Minibinder edits against methylglyoxal synthase

The target was methylglyoxal synthase from Natranaerobius thermophilus.

Target sequence: MRIALIAHDNKKDELLHFIKRYEHVLATHTLCATNSTGRLIAENTNLMVHRYQSGPLGGDQQIGSEIATGNVDFVFFLRDPLTAQPHEPDITALLRICDVHNIPVATNFATAEILVESVL

Starting minibinder: SSSYANLSESEKAIVERIVERSFERYKELYEAAGGDPDEDVEIMFIVFVLEMAEALLAGEISAEAFSYANRVFREKVASL

The predicted pose of the binder on its target:
Amino acid sequence: MRIALIAHDNKKDELLHFIKRYEHVLATHTLCATNSTGRLIAENTNLMVHRYQSGPLGGDQQIGSEIATGNVDFVFFLRDPLTAQPHEPDITALLRICDVHNIPVATNFATAEILVESVL
Amino acid sequence: SSSYANLSESEKAIVERIVERSFERYKELYEAAGGDPDEDVEIMFIVFVLEMAEALLAGEISAEAFSYANRVFREKVASL
Repeated sequence: MRIALIAHDNKKDELLHFIKRYEHVLATHTLCATNSTGRLIAENTNLMVHRYQSGPLGGDQQIGSEIATGNVDFVFFLRDPLTAQPHEPDITALLRICDVHNIPVATNFATAEILVESVL
Repeated sequence: SSSYANLSESEKAIVERIVERSFERYKELYEAAGGDPDEDVEIMFIVFVLEMAEALLAGEISAEAFSYANRVFREKVASL
């Protein structure tokens, strides 16, 4: 399956803990991520984060293109609920597009664990 | 390049709207982050690509218009 990984900066340590806990399962799937999240994963695990383009925003372009073409099976979007504005247009737009494509989205760690243990 | 001149008027309107709105949003997030892009900037770019790709898949813009919009946006970002 293809899994997209996105995490706000103050959630990246928690994401890394989650990724390491489930590294054996995640290693059997195709991972794509934002450039910053992908760098964190690549530098701290043995996981391969697939990128079709190098350079700035390359992973971000890949996520956008893969969602639009129906090639993403799950999105892990570990967002900061404490400092993020509830009506931020970009966050709302991403979540709405995932709904349009009927893509499961985990916005917190508890939901991400359920998805990994239930369907991966 | 001459790519813009080859776009239909409806394609030009769509491309210009999306690029201008997205770049203004990028500037706001870039300045709020002190010129050091963060995950919110990357999320904004994902949304930009999604909007352009949906317009392409709906047949509202051509692949040439999509490539032009992506190039112009990345050039605007690089100029900051």

All structures and outcomes here were computed predictions, with nothing measured.

The first variant, bearing Phe45→His, Val47→Arg and Val49→Asn in binder helix 3, was predicted to engage the target about as tightly as the start. Phe45 had rested against target Leu57, Asp60 and Gln61, whereas His45 met Ser54, Gly55 and Gln62. Arg47 added a salt bridge to target Asp90, and Asn49 traded valine's packing against target Gln61 and Gly64 for hydrogen bonds to Ser65 and the Asp60 backbone. New polar contacts may have offset lost packing. The start remained the working design.

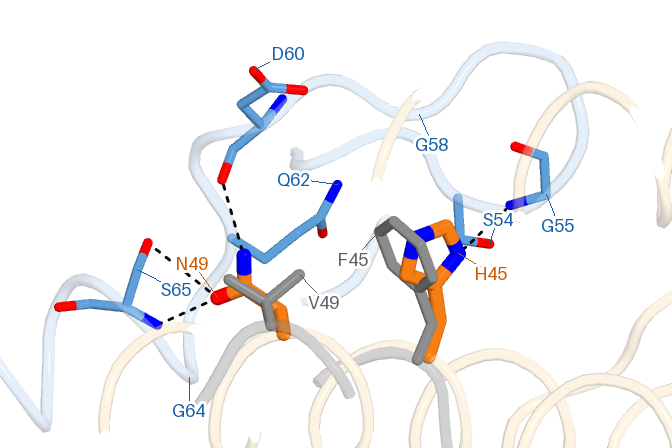
Val49→Asn and Phe45→His, with old side chains gray, new ones orange, and target residues including Gly55, Gln62 and Ser65 blue. Only one of the repeated predictions is pictured each time, with dashes for its possible hydrogen bonds; only those that persist from model to model count as bonds in the text.

For Glu39→Met, Glu42→Ser, Ile43→Tyr and Arg74→Asp, the predicted outcome was a loss of affinity. Glu39 had formed a salt bridge with target Lys12 and, together with Glu42, hydrogen-bonded to the target stretch from Thr34 to Thr37. Ile43 had lain against target Ile6 and Phe77, and Arg74 had bonded to the target Pro56 backbone. The variant could not be placed reliably, so removal of the carboxylates was only one plausible cause. It was dropped.

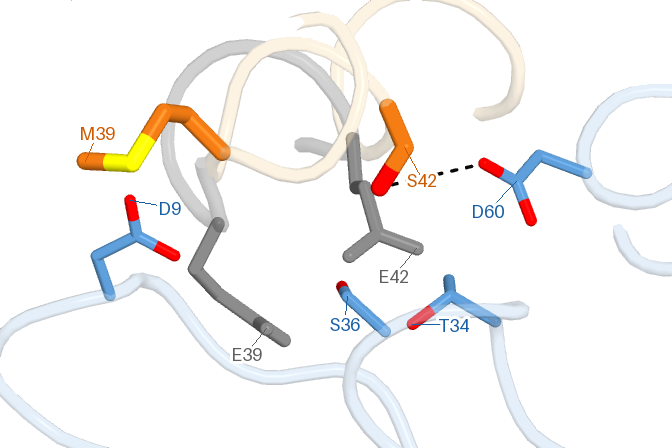
Glu39→Met and Glu42→Ser near target Asp9, Thr34, Ser36 and Asp60, with the old binder laid onto the new pose.

With Glu39→Asp, Phe45→Gly and Asn70→Leu in place, the binder was predicted to bind far more tightly. The shorter Asp39 kept the links to target Lys12, Thr34 and Thr37, while its backbone bonded to Asp9. Gly45 gave up the ring's packing and only grazed target Asp60. In helix 4, Leu70 settled against target Gln61 and made a backbone hydrogen bond to it, where asparagine had hardly made contact. The edits' contributions could not be separated here, and all three entered the working design.

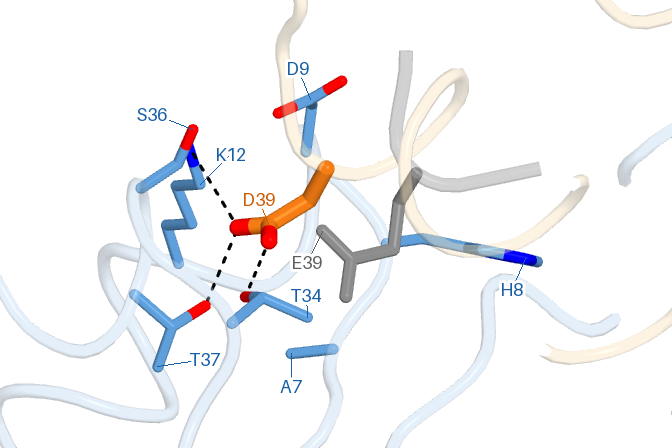
Glu39→Asp among target Asp9, Lys12, Thr34 and Thr37.

The binder bearing Val49→Gln was predicted to engage the target far less tightly than the working design. Valine had fitted against target Gln61 and Gly64, and the variant had no dependable pose. Glycine lets a neighbouring helix approach closely, so a long polar side chain may have lacked room, although the shorter asparagine had been tolerated alongside other edits. Val49 stayed.

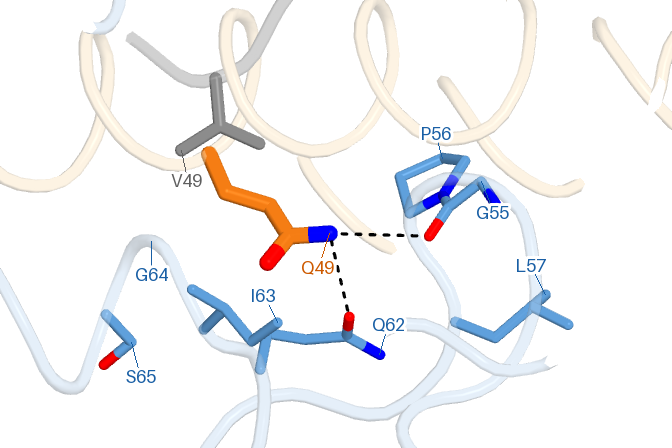
Val49→Gln near target Gln62, Ile63, Gly64 and Ser65.

For Asp39→Glu, Ser67→Asn and Leu70→Asn, the prediction was essentially unchanged affinity. Glu39 reached target Ala7 and Ser36 again, Asn70 hydrogen-bonded to target Gln61, and binder position 67 had no stable contact in either form. This variant differed from the start only by Gly45 and Asn67, which suggested that removing the Phe45 ring had mattered in the earlier gain, perhaps by relieving crowding. The working design was kept.

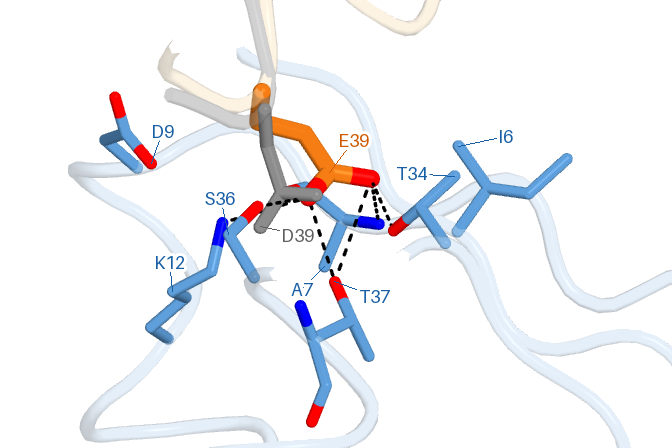
Asp39→Glu beside target Ala7, Lys12, Thr34, Ser36 and Thr37.

Once Asp39→Glu, Leu50→Ala and Arg74→Gln were introduced, the binder was expected to bind much as before. Glu39 retained the salt bridge to target Lys12. Leu50 had covered target Ile67, Ala68, Leu94 and Ile97, while alanine reached only Ala93 and Leu94. Gln74 replaced packing against target Pro56 with hydrogen bonds to Gln61 and the Gly55 and Pro56 backbone, possibly compensating for the smaller hydrophobic contact. None of these edits was carried forward.

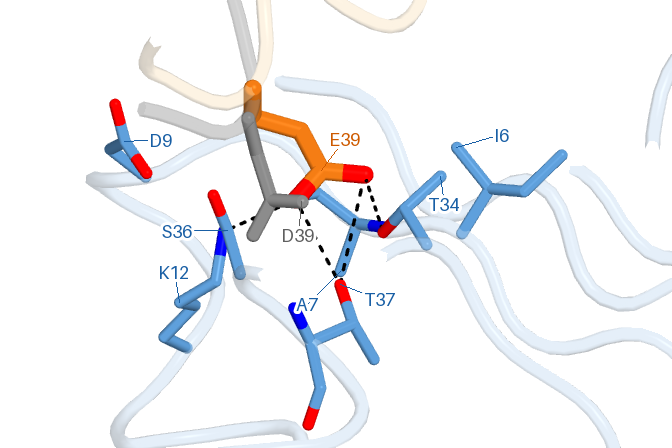
Asp39→Glu with target Ala7, Lys12, Thr34 and Thr37.

The variant carrying Leu70→Thr, Arg74→Tyr and Val77→Tyr was computed to hold the target far less tightly. These helix 4 positions had rested against target Gln61, Pro56 and Gly55. Two bulky rings may have crowded the target's Gly55 and Pro56 loop, but no trustworthy pose emerged, and losing Leu70 could also have contributed. The variant was set aside.

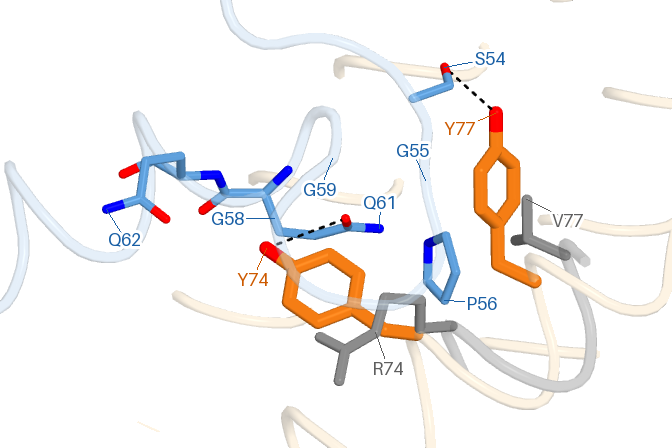
Arg74→Tyr and Val77→Tyr near target Gly55, Pro56 and Gln61.

Val41→Ser gave no appreciable change in predicted affinity. Both side chains only brushed target Asp60, so this helix 3 position appeared to contribute little directly. Contacts shifted elsewhere, with binder Arg25 gaining hydrogen bonds to target His87 and binder Glu42 losing its bond to the target Asn35 backbone. The working design kept valine.

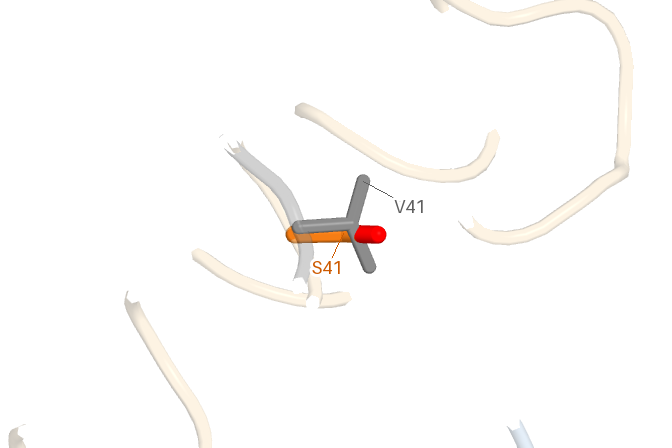
Val41→Ser, with no target residue close enough to be drawn.

With Ala53→Tyr, the binder was predicted to bind more loosely. Alanine in helix 3 had sat just within reach of target Ala68 and Ile97, and tyrosine spread over Ser65, Ala68 and Thr69. However, binder Glu42 lost its bonds to the target Asn35 and Ser36 backbone, and binder Ile46 left target Ile63. The ring may have gained local contact at the price of displacing the rest of the helix. Ala53 was retained.

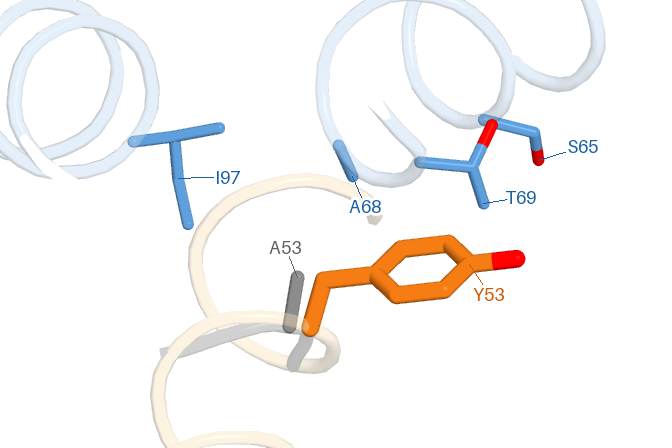
Ala53→Tyr beside target Ser65, Ala68, Thr69 and Ile97.

The binder bearing Leu50→Thr was modelled as engaging the target far less tightly. Leucine had occupied the hydrophobic patch of target Ile67, Ala68, Leu94 and Ile97, and the variant's placement was too uncertain to read. Since alanine had been tolerated here, albeit with other edits, smaller size seemed an incomplete explanation. Threonine's hydroxyl may have suited the nonpolar patch poorly, or its branching near the backbone may have strained the helix. Leu50 stayed.

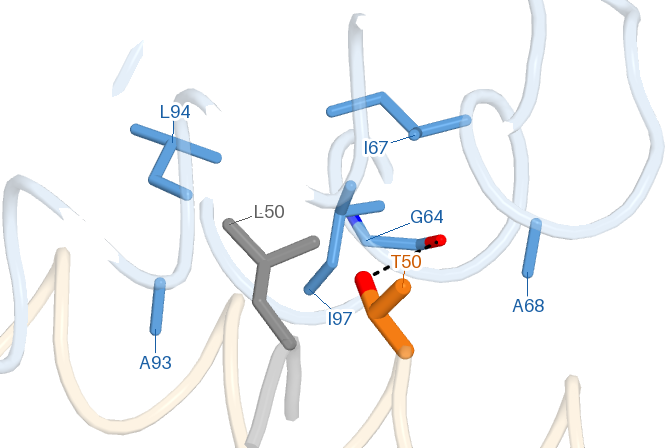
Leu50→Thr among target Ile67, Ala68, Leu94 and Ile97.

For Asp40→Arg, the computed outcome was reduced affinity. Asp40, early in helix 3, had nestled against target Asp9 with hydrogen bonds involving both backbones, despite their like charges. Arginine formed a salt bridge with target Glu88 instead, and binder Asp38 also lost its packing against target Asp9. The new charge pair apparently did not repay the disturbed fit at that loop, and the edit was discarded.

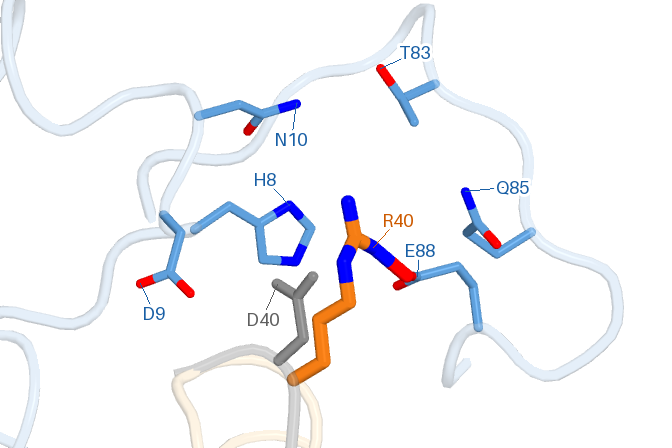
Asp40→Arg with target His8, Asp9, Gln85 and Glu88.

After Asp39→Glu, Ile46→Phe and Val49→Ile, the binder was expected to bind more weakly. Glu39 kept the bonds to target Lys12, Thr34 and Thr37. Phe46 retained target Ile6 and Ile63, lost Asp60 and added Gly64, Ile67 and Leu94, while Ile49 extended to target Ser65. Extra bulk in mid-helix may have spoiled the fit despite the wider contact, though no edit was isolated. The working design stood.

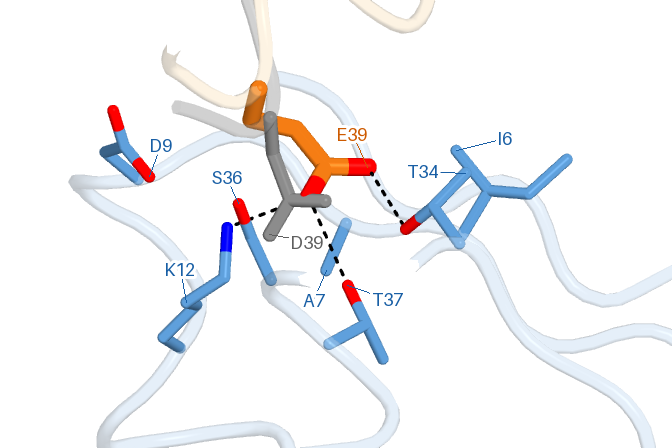
Asp39→Glu near target Ala7, Lys12, Thr34 and Ser36.

The variant with Phe48→Ile, Val49→Asp and Val77→Thr was predicted to engage the target far less tightly. Phe48 had only skimmed target Gln61, but Val49 had lain against target Gln61 and Gly64, and Val77 against target Gly55 and Pro56. No reliable complex was obtained. Burying a charge at position 49 was a plausible cost, inseparable from the other edits, and none was kept.

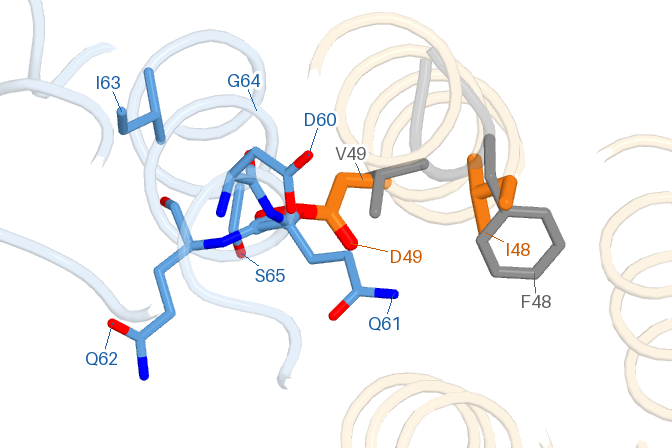
Val49→Asp and Phe48→Ile near target Asp60, Gln61 and Gly64.

For Tyr26→His, Val41→Lys and Val49→Gln, the prediction was a large loss of affinity. Tyr26 had been in marginal contact with target Gly55 and Asp60, and binder Val41 with Asp60. The new contacts could not be assigned with confidence. Gln49 alone had already produced a large loss and could have sufficed here, so little was learned about its companions. The variant was dropped.

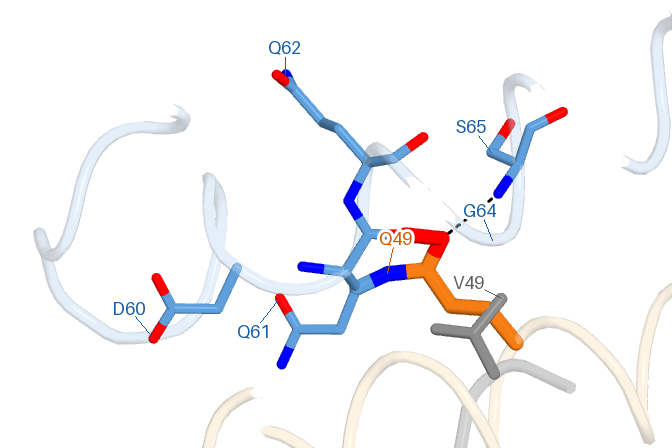
Val49→Gln with target Asp60, Gln61, Gly64 and Ser65.

Once Ala5→Glu, Arg25→Gln, Glu51→Met and Glu54→Leu were made, the binder was predicted to bind more tightly. Position 5 made no lasting contact, and Met51 only grazed target Ala93. Gln25, in helix 2, leaned on target His87, where arginine had just brushed Pro86. Leu54 gave up a salt bridge to target Arg96 but kept the packing against Ala93, Arg96 and Ile97. That largely nonpolar surface may have preferred leucine, though the gain belonged to the set. All four edits joined the working design.

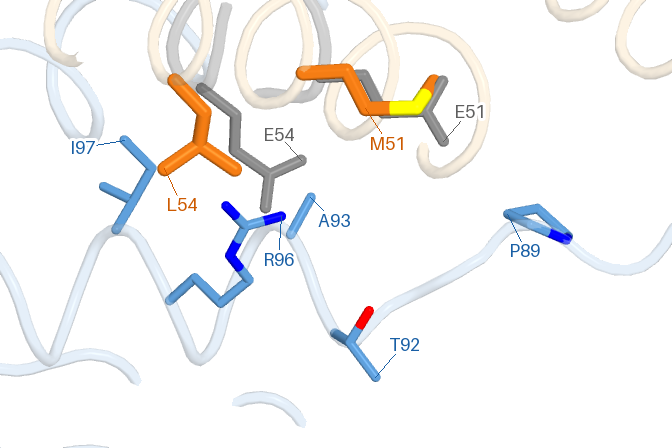
Glu54→Leu and Glu51→Met near target Pro89, Ala93, Arg96 and Ile97.

The binder bearing Asp39→Glu alone was predicted to engage the target more tightly than this updated working design. Both acids paired with target Lys12 and bonded to Thr34 and Thr37, but glutamate also reached the Ala7 and Thr37 backbone. Binder Asp40 also no longer sat close to the like charge of target Asp9. The extra methylene probably seated the carboxylate better among the hydrogen-bond donors. Earlier variants containing this edit had shown no gain, so its benefit may have been masked or depended on the surrounding sequence. Glu39 was adopted.

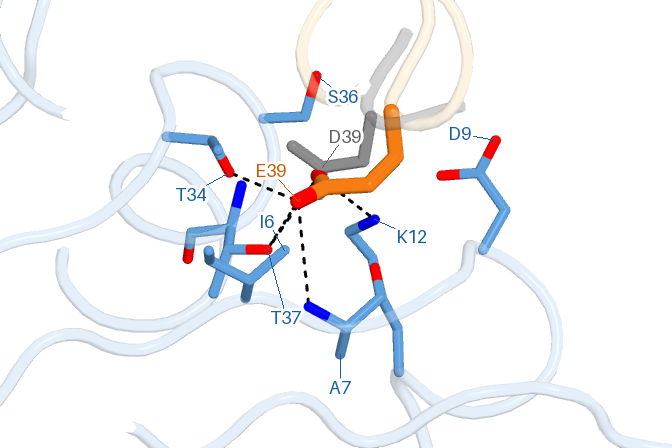
Asp39→Glu among target Ala7, Asp9, Lys12, Thr34 and Thr37.

For the binder edits Lys12→Arg, Glu39→Asp and Arg74→Ser, the predicted outcome was lower affinity. The binder's own position 12 had no stable contact before or after. Ser74 met target Leu57 and bonded to Gln61, both of which arginine had merely skirted. Asp39 lost target Ala7, and binder Glu42 lost its bond to the target Ser36 backbone. This was consistent with a preference for the longer acid, without isolating it. The working design was unchanged.

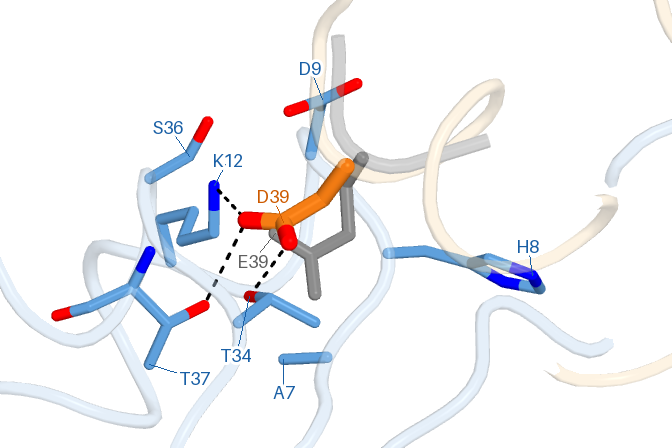
Glu39→Asp beside target Ala7, Asp9, Lys12 and Thr37.

With Glu9→Pro, Glu28→Ala and Glu39→Asp, the binder was expected to bind more loosely. Binder position 9 had no steady partner in either form. Ala28 lost glutamate's hydrogen bond and packing with target His87, and Asp39 no longer reached the target Ala7 and Thr37 backbone. Either loss could have contributed, and the edits were not kept.

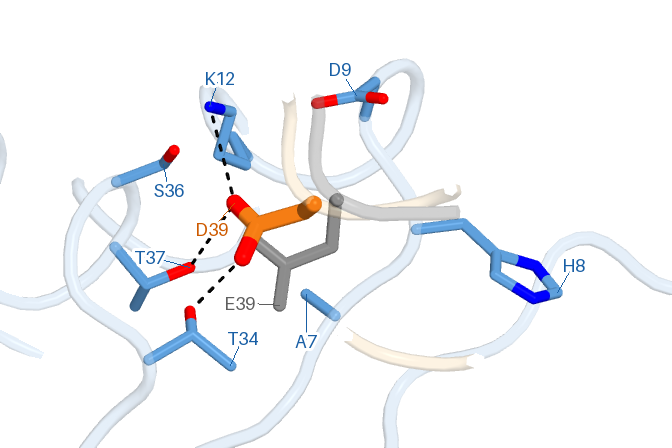
Glu39→Asp with target Ala7, Lys12, Thr34 and Thr37.

The best design overall carried Ala5→Glu, Arg25→Gln, Phe45→Gly, Glu51→Met, Glu54→Leu and Asn70→Leu, with position 39 back at its original glutamate. Its predicted binding was far better than that of the start, and its interface was modelled with moderate confidence.

Final minibinder: SSSYENLSESEKAIVERIVERSFEQYKELYEAAGGDPDEDVEIMGIVFVLMMALALLAGEISAEAFSYALRVFREKVASL

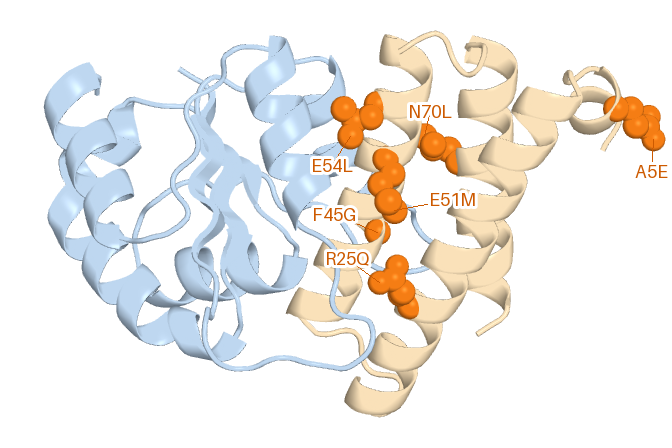
The whole final complex, with the target pale blue, the binder pale orange and side chains that differ from the start as orange spheres.

The predictions favored an interface carried by binder helix 3, acidic at its beginning and hydrophobic thereafter. Glu39 and Glu42 supplied carboxylates to the polar site formed by target Lys12 and Thr34 to Thr37, with glutamate preferred to aspartate at position 39 in the final sequence. Ile43, Met44, Ile46 and Val47 covered target Ile6, Ile63, Phe77 and Pro89. Compact Val49 faced target Gly64, and Leu50 and Leu54 covered the patch around target Ala93 and Ile97. On the flanks, binder Gln25 and Glu28 hydrogen-bonded to target His87, while nonpolar Leu70 and Val77 met target Gln61 and the loop around Pro56. Glycine at binder position 45 and leucine at 54 were favored, though only tested in combinations.

The predictions disfavored glutamine at binder position 49, threonine at 50, tyrosine at 53 and arginine at 40, each on its own. Combined edits also argued against removing the acids at 39 and 42, enlarging 46 and 49 together, charging 49, or placing aromatic rings at 74 and 77. A new salt bridge or a broader local contact was not enough to improve predicted binding, and the favored designs kept both the acidic anchor and the hydrophobic face of helix 3 seated.